# Side-chain changes in a minibinder against a bacterial GNAT family acetyltransferase

The binder covers a surface formed by two helices and their adjoining loops on the target, a bacterial acetyltransferase of the GNAT family. Nonpolar side chains lie between glutamates on one side of this patch and arginines on the other. All structures and binding effects described here are computed by a predictive model, and none has been measured.

Target sequence: MRQIEIVQAGIESLEMLMEWRMEVLRHVFVLPEDASIEELERANLRYYRQQIPQGGHVACFARVDGETVGCGGVCIYEEMPSPDNPNGRCAYLMNIYCREPYRHQGIGRVIVRWLVGQALDRGIKKIYLETTDSGRSLYKSVGFQEMKDMMHIVY

Starting binder sequence (72 residues): DKEIKKRIKNFGKKLKSILDNAKNPKIKKELDKLDKSFALYAKDLDPEEYPNIDQVFEIFKKEAKKLGYTVN

Predicted starting complex, target first:
């Protein structure tokens, strides 16, 4: 396997960003074939249009031998400043994905490290993600630790 | 809002014209990707995004210039 290249993707790559985002959604979620996918597509389009030019989202693609094989993103937002997070800025990794033929070759780790680097370059040290059991070891290898003090409400 | 919508439409026409007149197949392929991304950006753009259009225009102008074309 040759070098893995990570390329940042901005609004100039919006068509490709949308294509890959919809691919991730189809592979991560059991989606109905009906109209609800169209609303989700429109919501993601609006998210990219809003957030990328303002620096509220940083997206990337991973390439191997000139072929795009994976993607990733980091959502950047604010919370109330505190001693644990004095500038109040947060980074949440999403859309981490690699196409099946290229999995288990370190590409996901390269993507995640790049995204963490983008957050750190912006002075953001409060960096989160949500993972399944299958992704846990990858994220731990990058330095992520389990959080025990988070709760959610289900409706 | 009518003036901003007209500016968006005119920018799209300029970019499409550049694509249509490009002769190098490799460059034309990249211009096609750029044109499609702008069309997607501009489609039914929410008025809340109107303050950002000049920044977005500059992004697309920069990318076109990397391919050898100036959008005026």
């Amino acid at each position: 396997m040759r070098q893995i290249e990570i390329v940042q993707a901005g609004i100039e790559s919006l068509e490709m960003l949308m294509e890959w985002r919809m691919e991730v959604l189809r592979h991560v979620f059991v989606l109905p074939e009906d109209a609800s996918i169209e609303e989700l597509e429109r919501a993601n389009l609006r998210y990219y249009r809003q957030q990328i030019p303002q620096g509220g989202h940083v997206a990337c693609f991973a390439r191997v031998d000139g072929e795009t094989v994976g993607c990733g993103g980091v959502c950047i937002y604010e919370e109330m400043p505190s001693p644990d997070n004095p500038n109040g800025r947060c980074a949440y990794l999403m859309n981490i994905y690699c196409r099946e033929p290229y999995r288990h070759q370190g590409i996901g780790r390269v993507i995640v490290r790049w995204l963490v680097g983008q957050a750190l370059d912006r002075g953001i040290k409060k960096i989160y993600l949500e993972t399944t059991d299958s992704g846990r070891s990858l994220y731990k290898s990058v330095g992520f630790q389990e959080m025990k003090d988070m709760m959610h409400i289900v409706y | 809002d009518k003036e901003i919508k007209k500016r968006i439409k005119n920018f799209g026409k300029k970019l499409k014209s550049i694509l249509d007149n490009a002769k190098n197949p490799k460059i034309k392929k990249e211009l096609d990707k750029l044109d499609k991304s702008f069309a997607l950006y501009a489609k039914d753009l929410d008025p809340e995004e109107y303050p950002n259009i000049d920044q977005v225009f500059e992004i697309f102008k920069k990318e076109a210039k990397k391919l050898g074309y100036t959008v005026n």

Target residues are always identified as such, and all others belong to the binder. Helix 2 of the binder lies across target L14, E15, L45 and R49, while helix 3 meets target I11, E12, Q50 and P53. Each mutant is made from and compared with the working design, the best so far, which is initially the starting sequence.

(1) Q55K+I59T alters helix 3, where Q55 hydrogen-bonds to the backbone of target P53 and I59 rests on target I11. The pair is predicted to be neutral and is not kept. K55 still touches target P53 but lacks the hydrogen bond, while T59 reaches both target I11 and E12. These small differences may cancel.

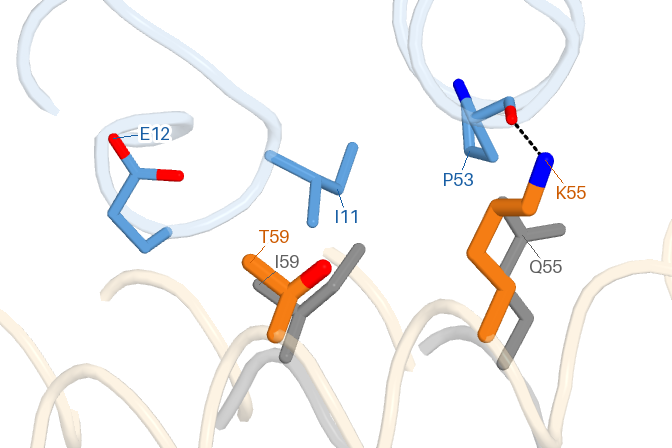
Q55K and I59T near target I11, E12 and P53, with old side chains gray, new ones orange and target residues blue. Dashes in these pictures mark polar contacts in a single prediction; some don't hold up in repeat predictions, and the text doesn't count them.

(2) In I8V+D44T, I8 has no stable contact with the target and D44 only grazes target R49. The result is a large predicted loss. T44 adds contact with target L45 and hydrogen bonds to target R49, but Y41 and K43 lose their backbone hydrogen bonds to that arginine, and L40 leaves target M18. Helix 2 may have shifted, or the smaller V8 may support the fold less well.

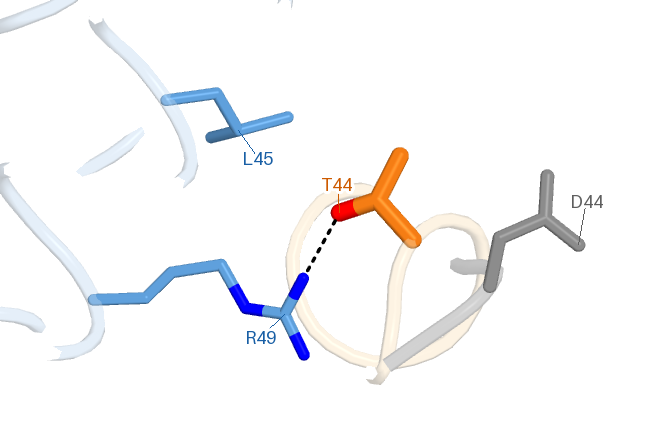
D44T beside target L45 and R49.

(3) L40I+D44Y changes the lightly engaged D44 together with L40, which lies against target L14, E15, M18 and L45. This mutant is predicted to bind much more weakly. I40 retains only target L14 and E15, and Y44 leans on target R42. Branching near the backbone may keep isoleucine from filling the leucine's space, although the tyrosine could also contribute.

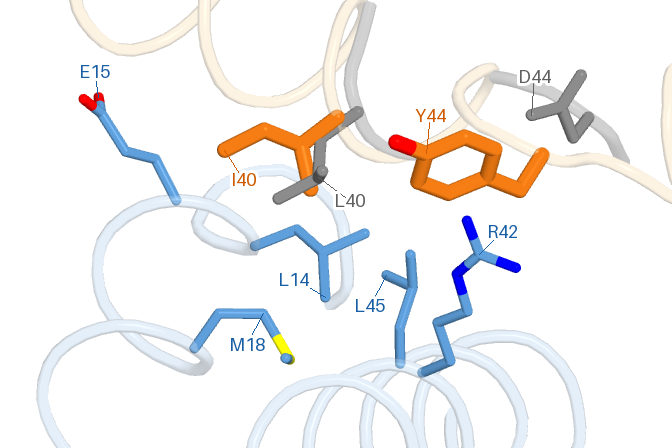
L40I and D44Y among target L14, E15, M18, R42 and L45.

(4) K36R+D44T+N52L replaces K36, which touches target E15, and two residues at the fringes of target R49 and Q54. It comes out behind in the prediction. R36 forms a salt bridge with target E15, T44 hydrogen-bonds to target R49, and L52 meets target Q54. Lost hydrogen bonds, from Y41 to target R49 and from Q55 to target P53, may outweigh these additions.

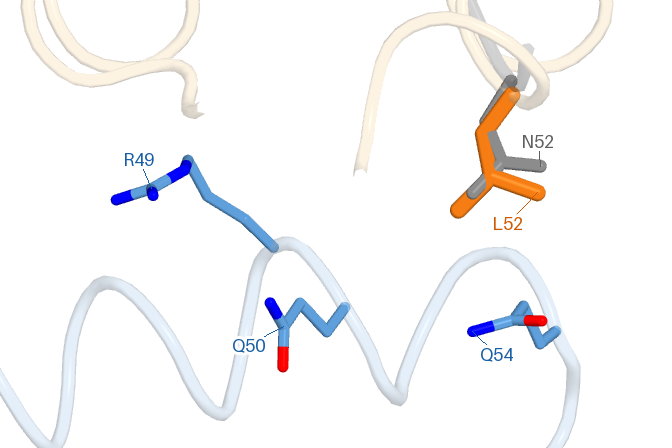
N52L with target R49, Q50 and Q54.

(5) L40Q+E49L+F60Y involves the central L40, E49 against target Q50, and F60 against target I11 and E12. Predicted affinity is far lower, and the model finds no reliable binding position. Two nonpolar contact residues become more polar and an acid near the target arginines disappears, so any of the three could be responsible.

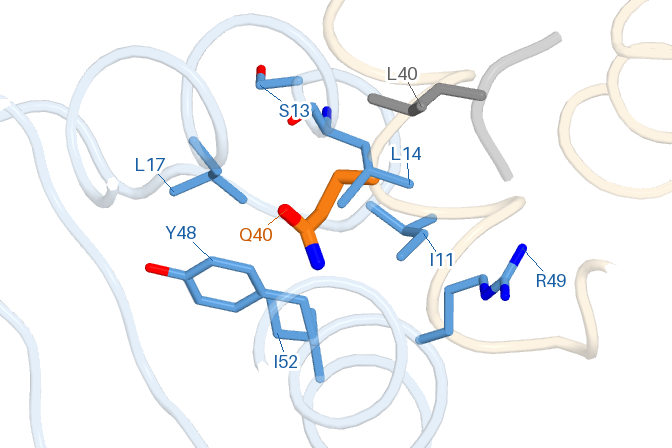
L40Q, superimposed on the working design's pose, with target residues including I11, L14, Y48 and R49.

(6) L45D+I59Q replaces the loop residue L45, which touches target R49, and I59, which touches target I11. Predicted affinity is essentially unchanged, and the starting sequence stays. D45 makes little contact, while Q59 spans target I11 and E12. New contacts from Y50 and P51 may offset those that L40 loses with target M18 and L45.

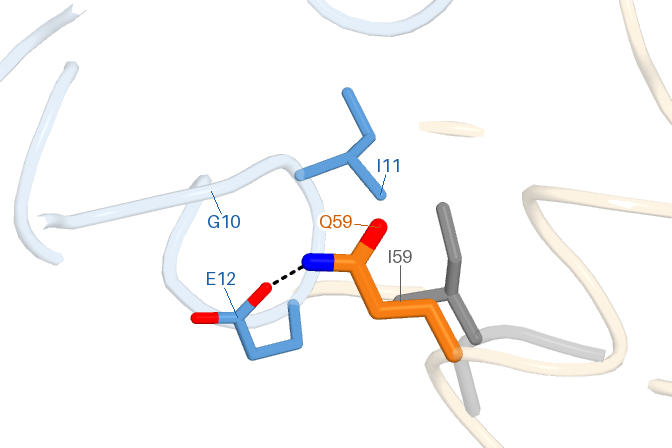
I59Q beside target G10, I11 and E12.

(7) K36R+D46E+N52L changes K36, against target E15, and two residues that brush target R46 and Q54. It gives a predicted gain and becomes the working design. R36 pairs with target E15, the longer E46 reaches target R46, and L52 meets target Q54, though Q55 releases target P53. Mutant 4 differs only in carrying D44T instead of D46E, suggesting that the glutamate helps, that threonine hurts in that setting, or both.

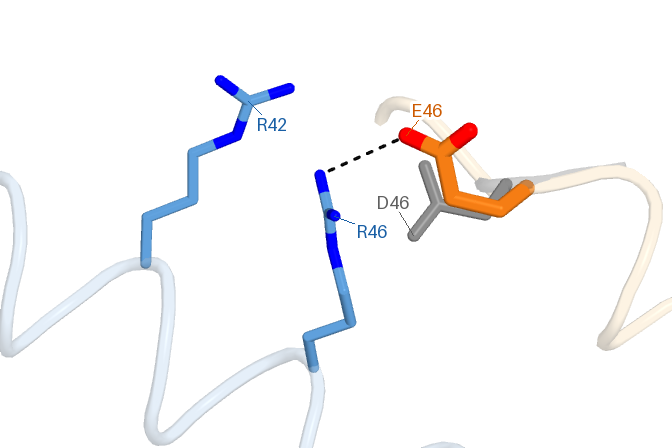
D46E near target R42 and R46.

(8) In L40H+I59R+E63Y, L40 lies on target L14, E15 and L45, I59 on target I11, and E63 beside the like-charged target E12. The combination is predicted to be strongly deleterious, and no placement on the target is convincing. A polar ring probably fits the leucine's site poorly, but the two bulky changes in helix 3 cannot be excluded.

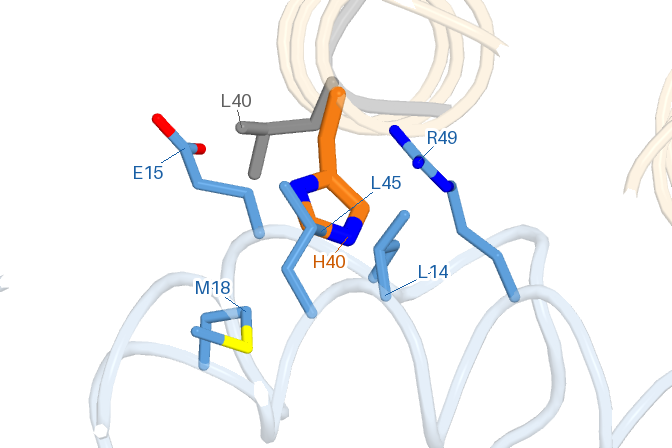
L40H, superimposed on the working design's pose, among target L14, E15, M18, L45 and R49.

(9) L34V+E49D+V56H alters L34 on target E12, V56 on target P53, and E49, which now touches target Q50 and forms a salt bridge with target R49. Predicted affinity is lower. D49 keeps the salt bridge but loses the packing, V34 largely withdraws from target E12, and H56 adds target I11. The shorter side chains at 34 and 49 may simply lack the reach.

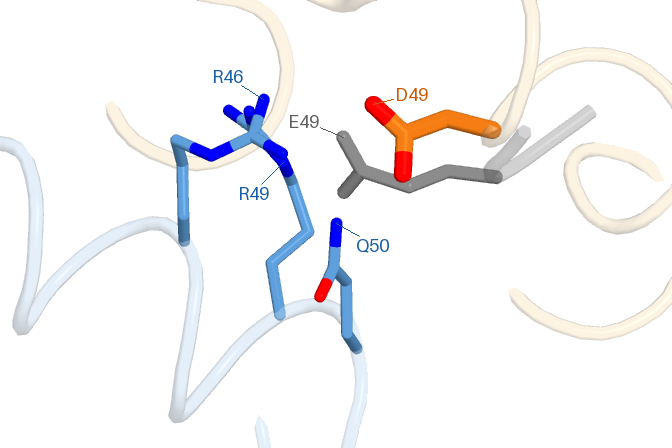
E49D with target R46, R49 and Q50.

(10) D44T+I59T replaces D44, whose backbone hydrogen-bonds to target R49, and I59, on target I11. The mutant comes out ahead in the prediction, and both changes are carried forward. T44 contacts target L45 and adds a hydrogen bond to target R49, while T59 spans target I11 and E12. E46 gains a salt bridge to target R49, and E49 a hydrogen bond to target Q50. D44T also appeared in mutants 2 and 4, both predicted losses, so its value may depend on partners such as E46.

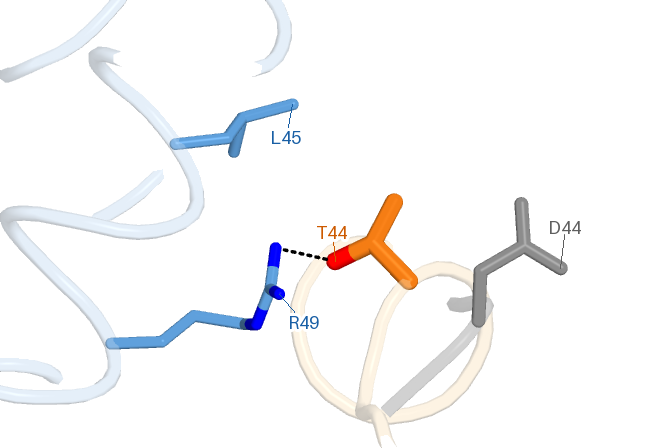
D44T next to target L45 and R49.

(11) T44L+F60I changes T44, engaged with target L45 and R49, and F60, which covers target I11 and E12. A large predicted loss follows. L44 keeps only the backbone hydrogen bond, I60 leaves target I11, and the polar contacts newly made by E46 and E49 disappear. T59 also loses target I11, so both ends of the interface appear to loosen.

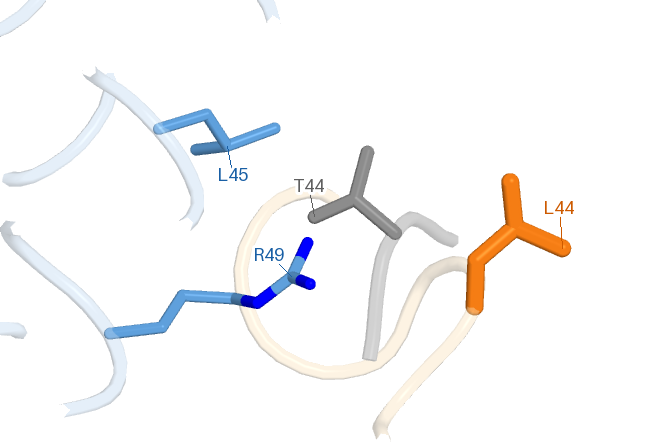
T44L beside target L45 and R49.

(12) E49L+E63Q removes two acids: E49, bonded to target R49 and Q50, and E63, next to target E12. The mutant falls far behind in the prediction and has no well-defined bound position. Neutralizing E63 should, if anything, relieve repulsion. The likelier cause is therefore L49, which can form neither the salt bridge nor the hydrogen bond.

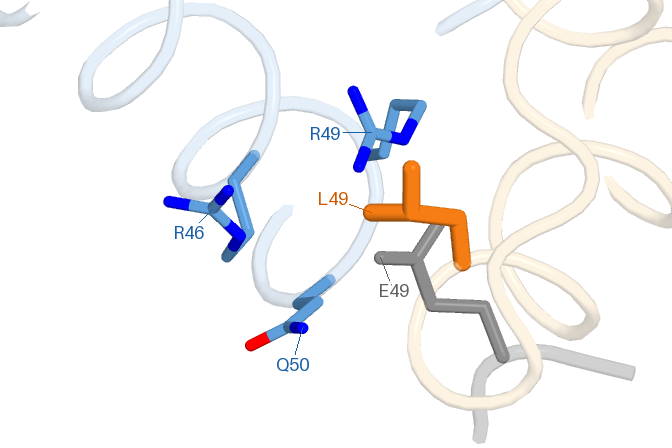
E49L, superimposed on the working design's pose, near target R46, R49 and Q50.

(13) In K33R+Y41F, K33 hardly reaches target E12, while Y41 lies against target I11 and R49. The mutant is predicted to bind more weakly. Both new residues keep the same partners, and L52 even adds target Q50 and P53, so the contacts do not account for the result. The tyrosine hydroxyl may matter in a way they do not capture.

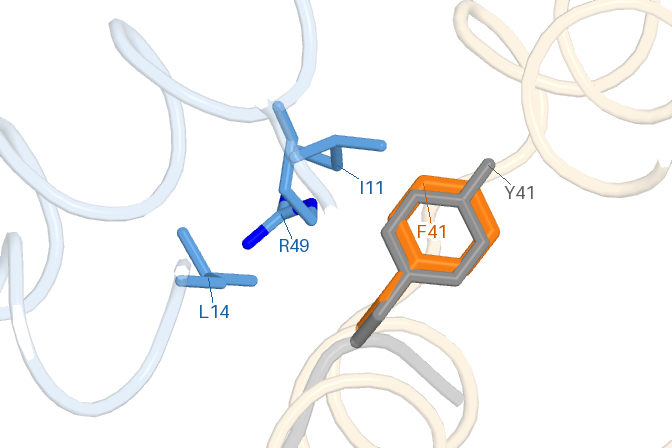
Y41F with target I11, L14 and R49.

(14) Y41F+T59R pairs the same change at Y41, on target I11 and R49, with one at T59, on target I11 and E12. Predicted affinity is much lower. R59 gains a salt bridge with target E12 and F41 keeps its neighbors, but E46 loses its salt bridge with target R49. An exposed new ion pair may be poor compensation for disturbing that arginine's surroundings.

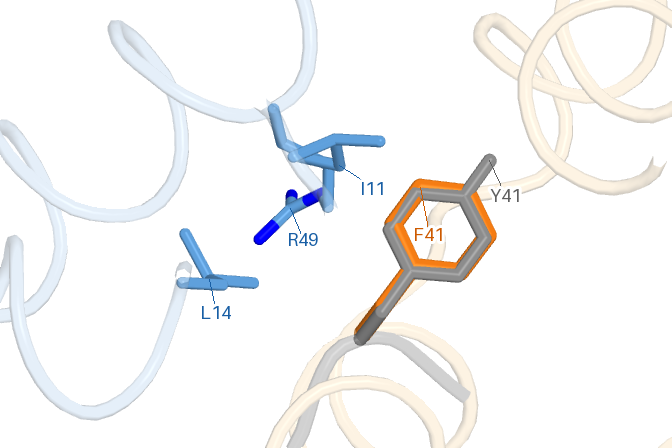
Y41F near target I11, L14 and R49.

(15) E48Y+E49L+F60H replaces E48, at the edge of target Q50, E49, bonded to target R49 and Q50, and F60, on target I11 and E12. The set is predicted to be highly deleterious, and the complex cannot be modelled with confidence. Mutants 5 and 12 also carried E49L and behaved alike, which points to the glutamate, although the change is never tested alone.

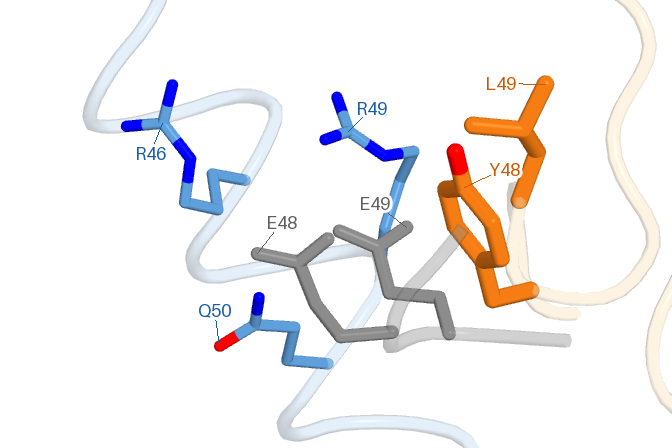
E48Y and E49L, superimposed on the working design's pose, beside target R46, R49 and Q50.

(16) L45V+I53V+Q55K affects peripheral residues: L45 now only skims target R49, I53 has no lasting target contact, and Q55 brushes target P53 and Q54. The mutant is predicted to bind more tightly and becomes the working design. The new side chains remain peripheral, but L52 extends its contact to target Q50 and P53. Helix 3 may settle better, though the same added contacts accompanied a predicted loss in mutant 13.

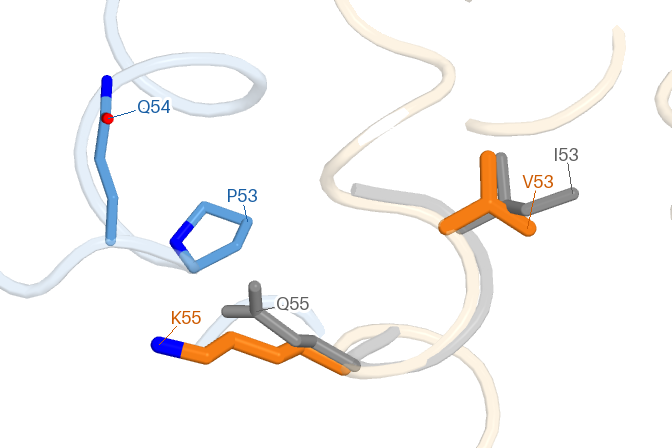
I53V and Q55K with target P53 and Q54.

(17) L34R+S37T+Y41F changes L34 on target E12, Y41 on target I11 and R49, and S37, which hydrogen-bonds to the backbone of target E12, L14 and E15. The predicted loss is large, and the binder has no dependable position. Threonine's extra methyl group may crowd the close approach to the backbone, but the other changes could share the cost.

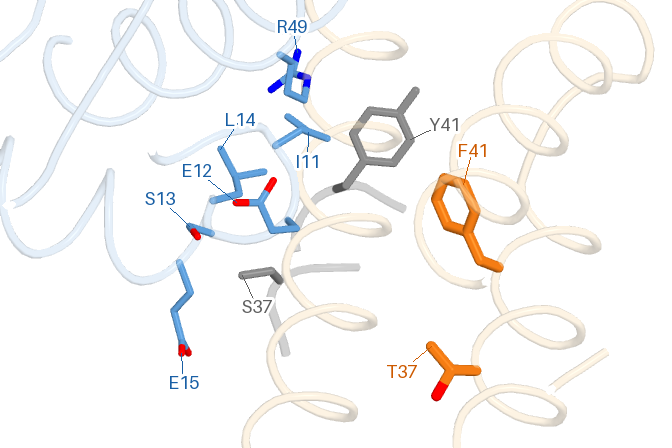
S37T and Y41F, superimposed on the working design's pose, near target I11 to E15 and R49.

(18) T44W+T59Y+F60I replaces T44, on target L45 and R49, and T59 and F60, both on target I11 and E12. It comes out level in the prediction and is not adopted. W44 lies against target R42 and L45, while Y59 touches target G10, I11 and I52 and hydrogen-bonds to the backbone of the last. These contacts may balance the loss of target I11 by Y41 and I60, the E46 salt bridge to target R49, and the E49 hydrogen bond to target Q50.

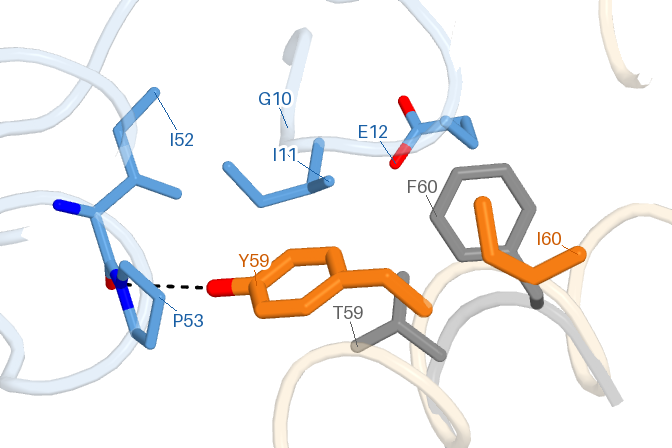
T59Y and F60I among target G10, I11, E12, I52 and P53.

The best design is mutant 16, which carries K36R+D44T+L45V+D46E+N52L+I53V+Q55K+I59T relative to the start. Its interface is modelled with confidence, and it is predicted to bind much more tightly than the starting binder.

Final binder sequence: DKEIKKRIKNFGKKLKSILDNAKNPKIKKELDKLDRSFALYAKTVEPEEYPLVDKVFETFKKEAKKLGYTVN

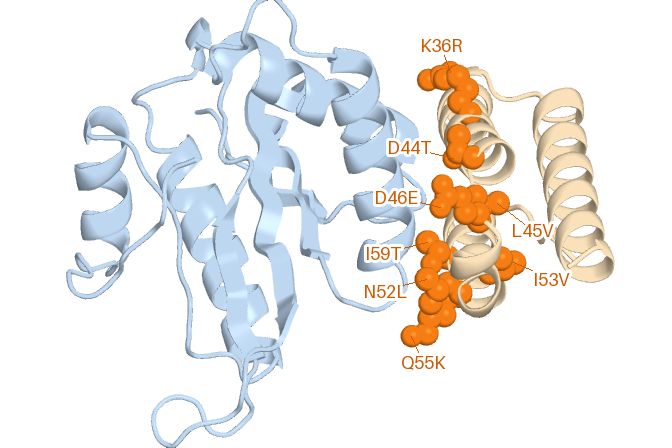
The final complex, with the target pale blue, the binder pale orange and side chains that differ from the start as orange spheres.

Because every mutant combines changes, preferences at single positions are inferences. On helix 2, the predictions favor a small serine at 37 against the backbone of target E12, L14 and E15, leucine at 40 on target L14 and L45, and tyrosine at 41 between target I11 and R49. Arginine at 36 complements target E15. Around target R46, R49 and Q50, they favor glutamates at 46 and 49, with threonine at 44 once E46 is present. On helix 3, nonpolar L52, V56 and F60 cover target P53 and I11, while position 59 accepts threonine, glutamine or tyrosine in suitable combinations.

The predictions argue against replacing L40, shortening E49 or removing its charge, dropping the hydroxyl of Y41, placing arginine at 59 and, less certainly, enlarging S37. They favor preserving the nonpolar center and the polar network around target R49 over adding an isolated contact at their expense.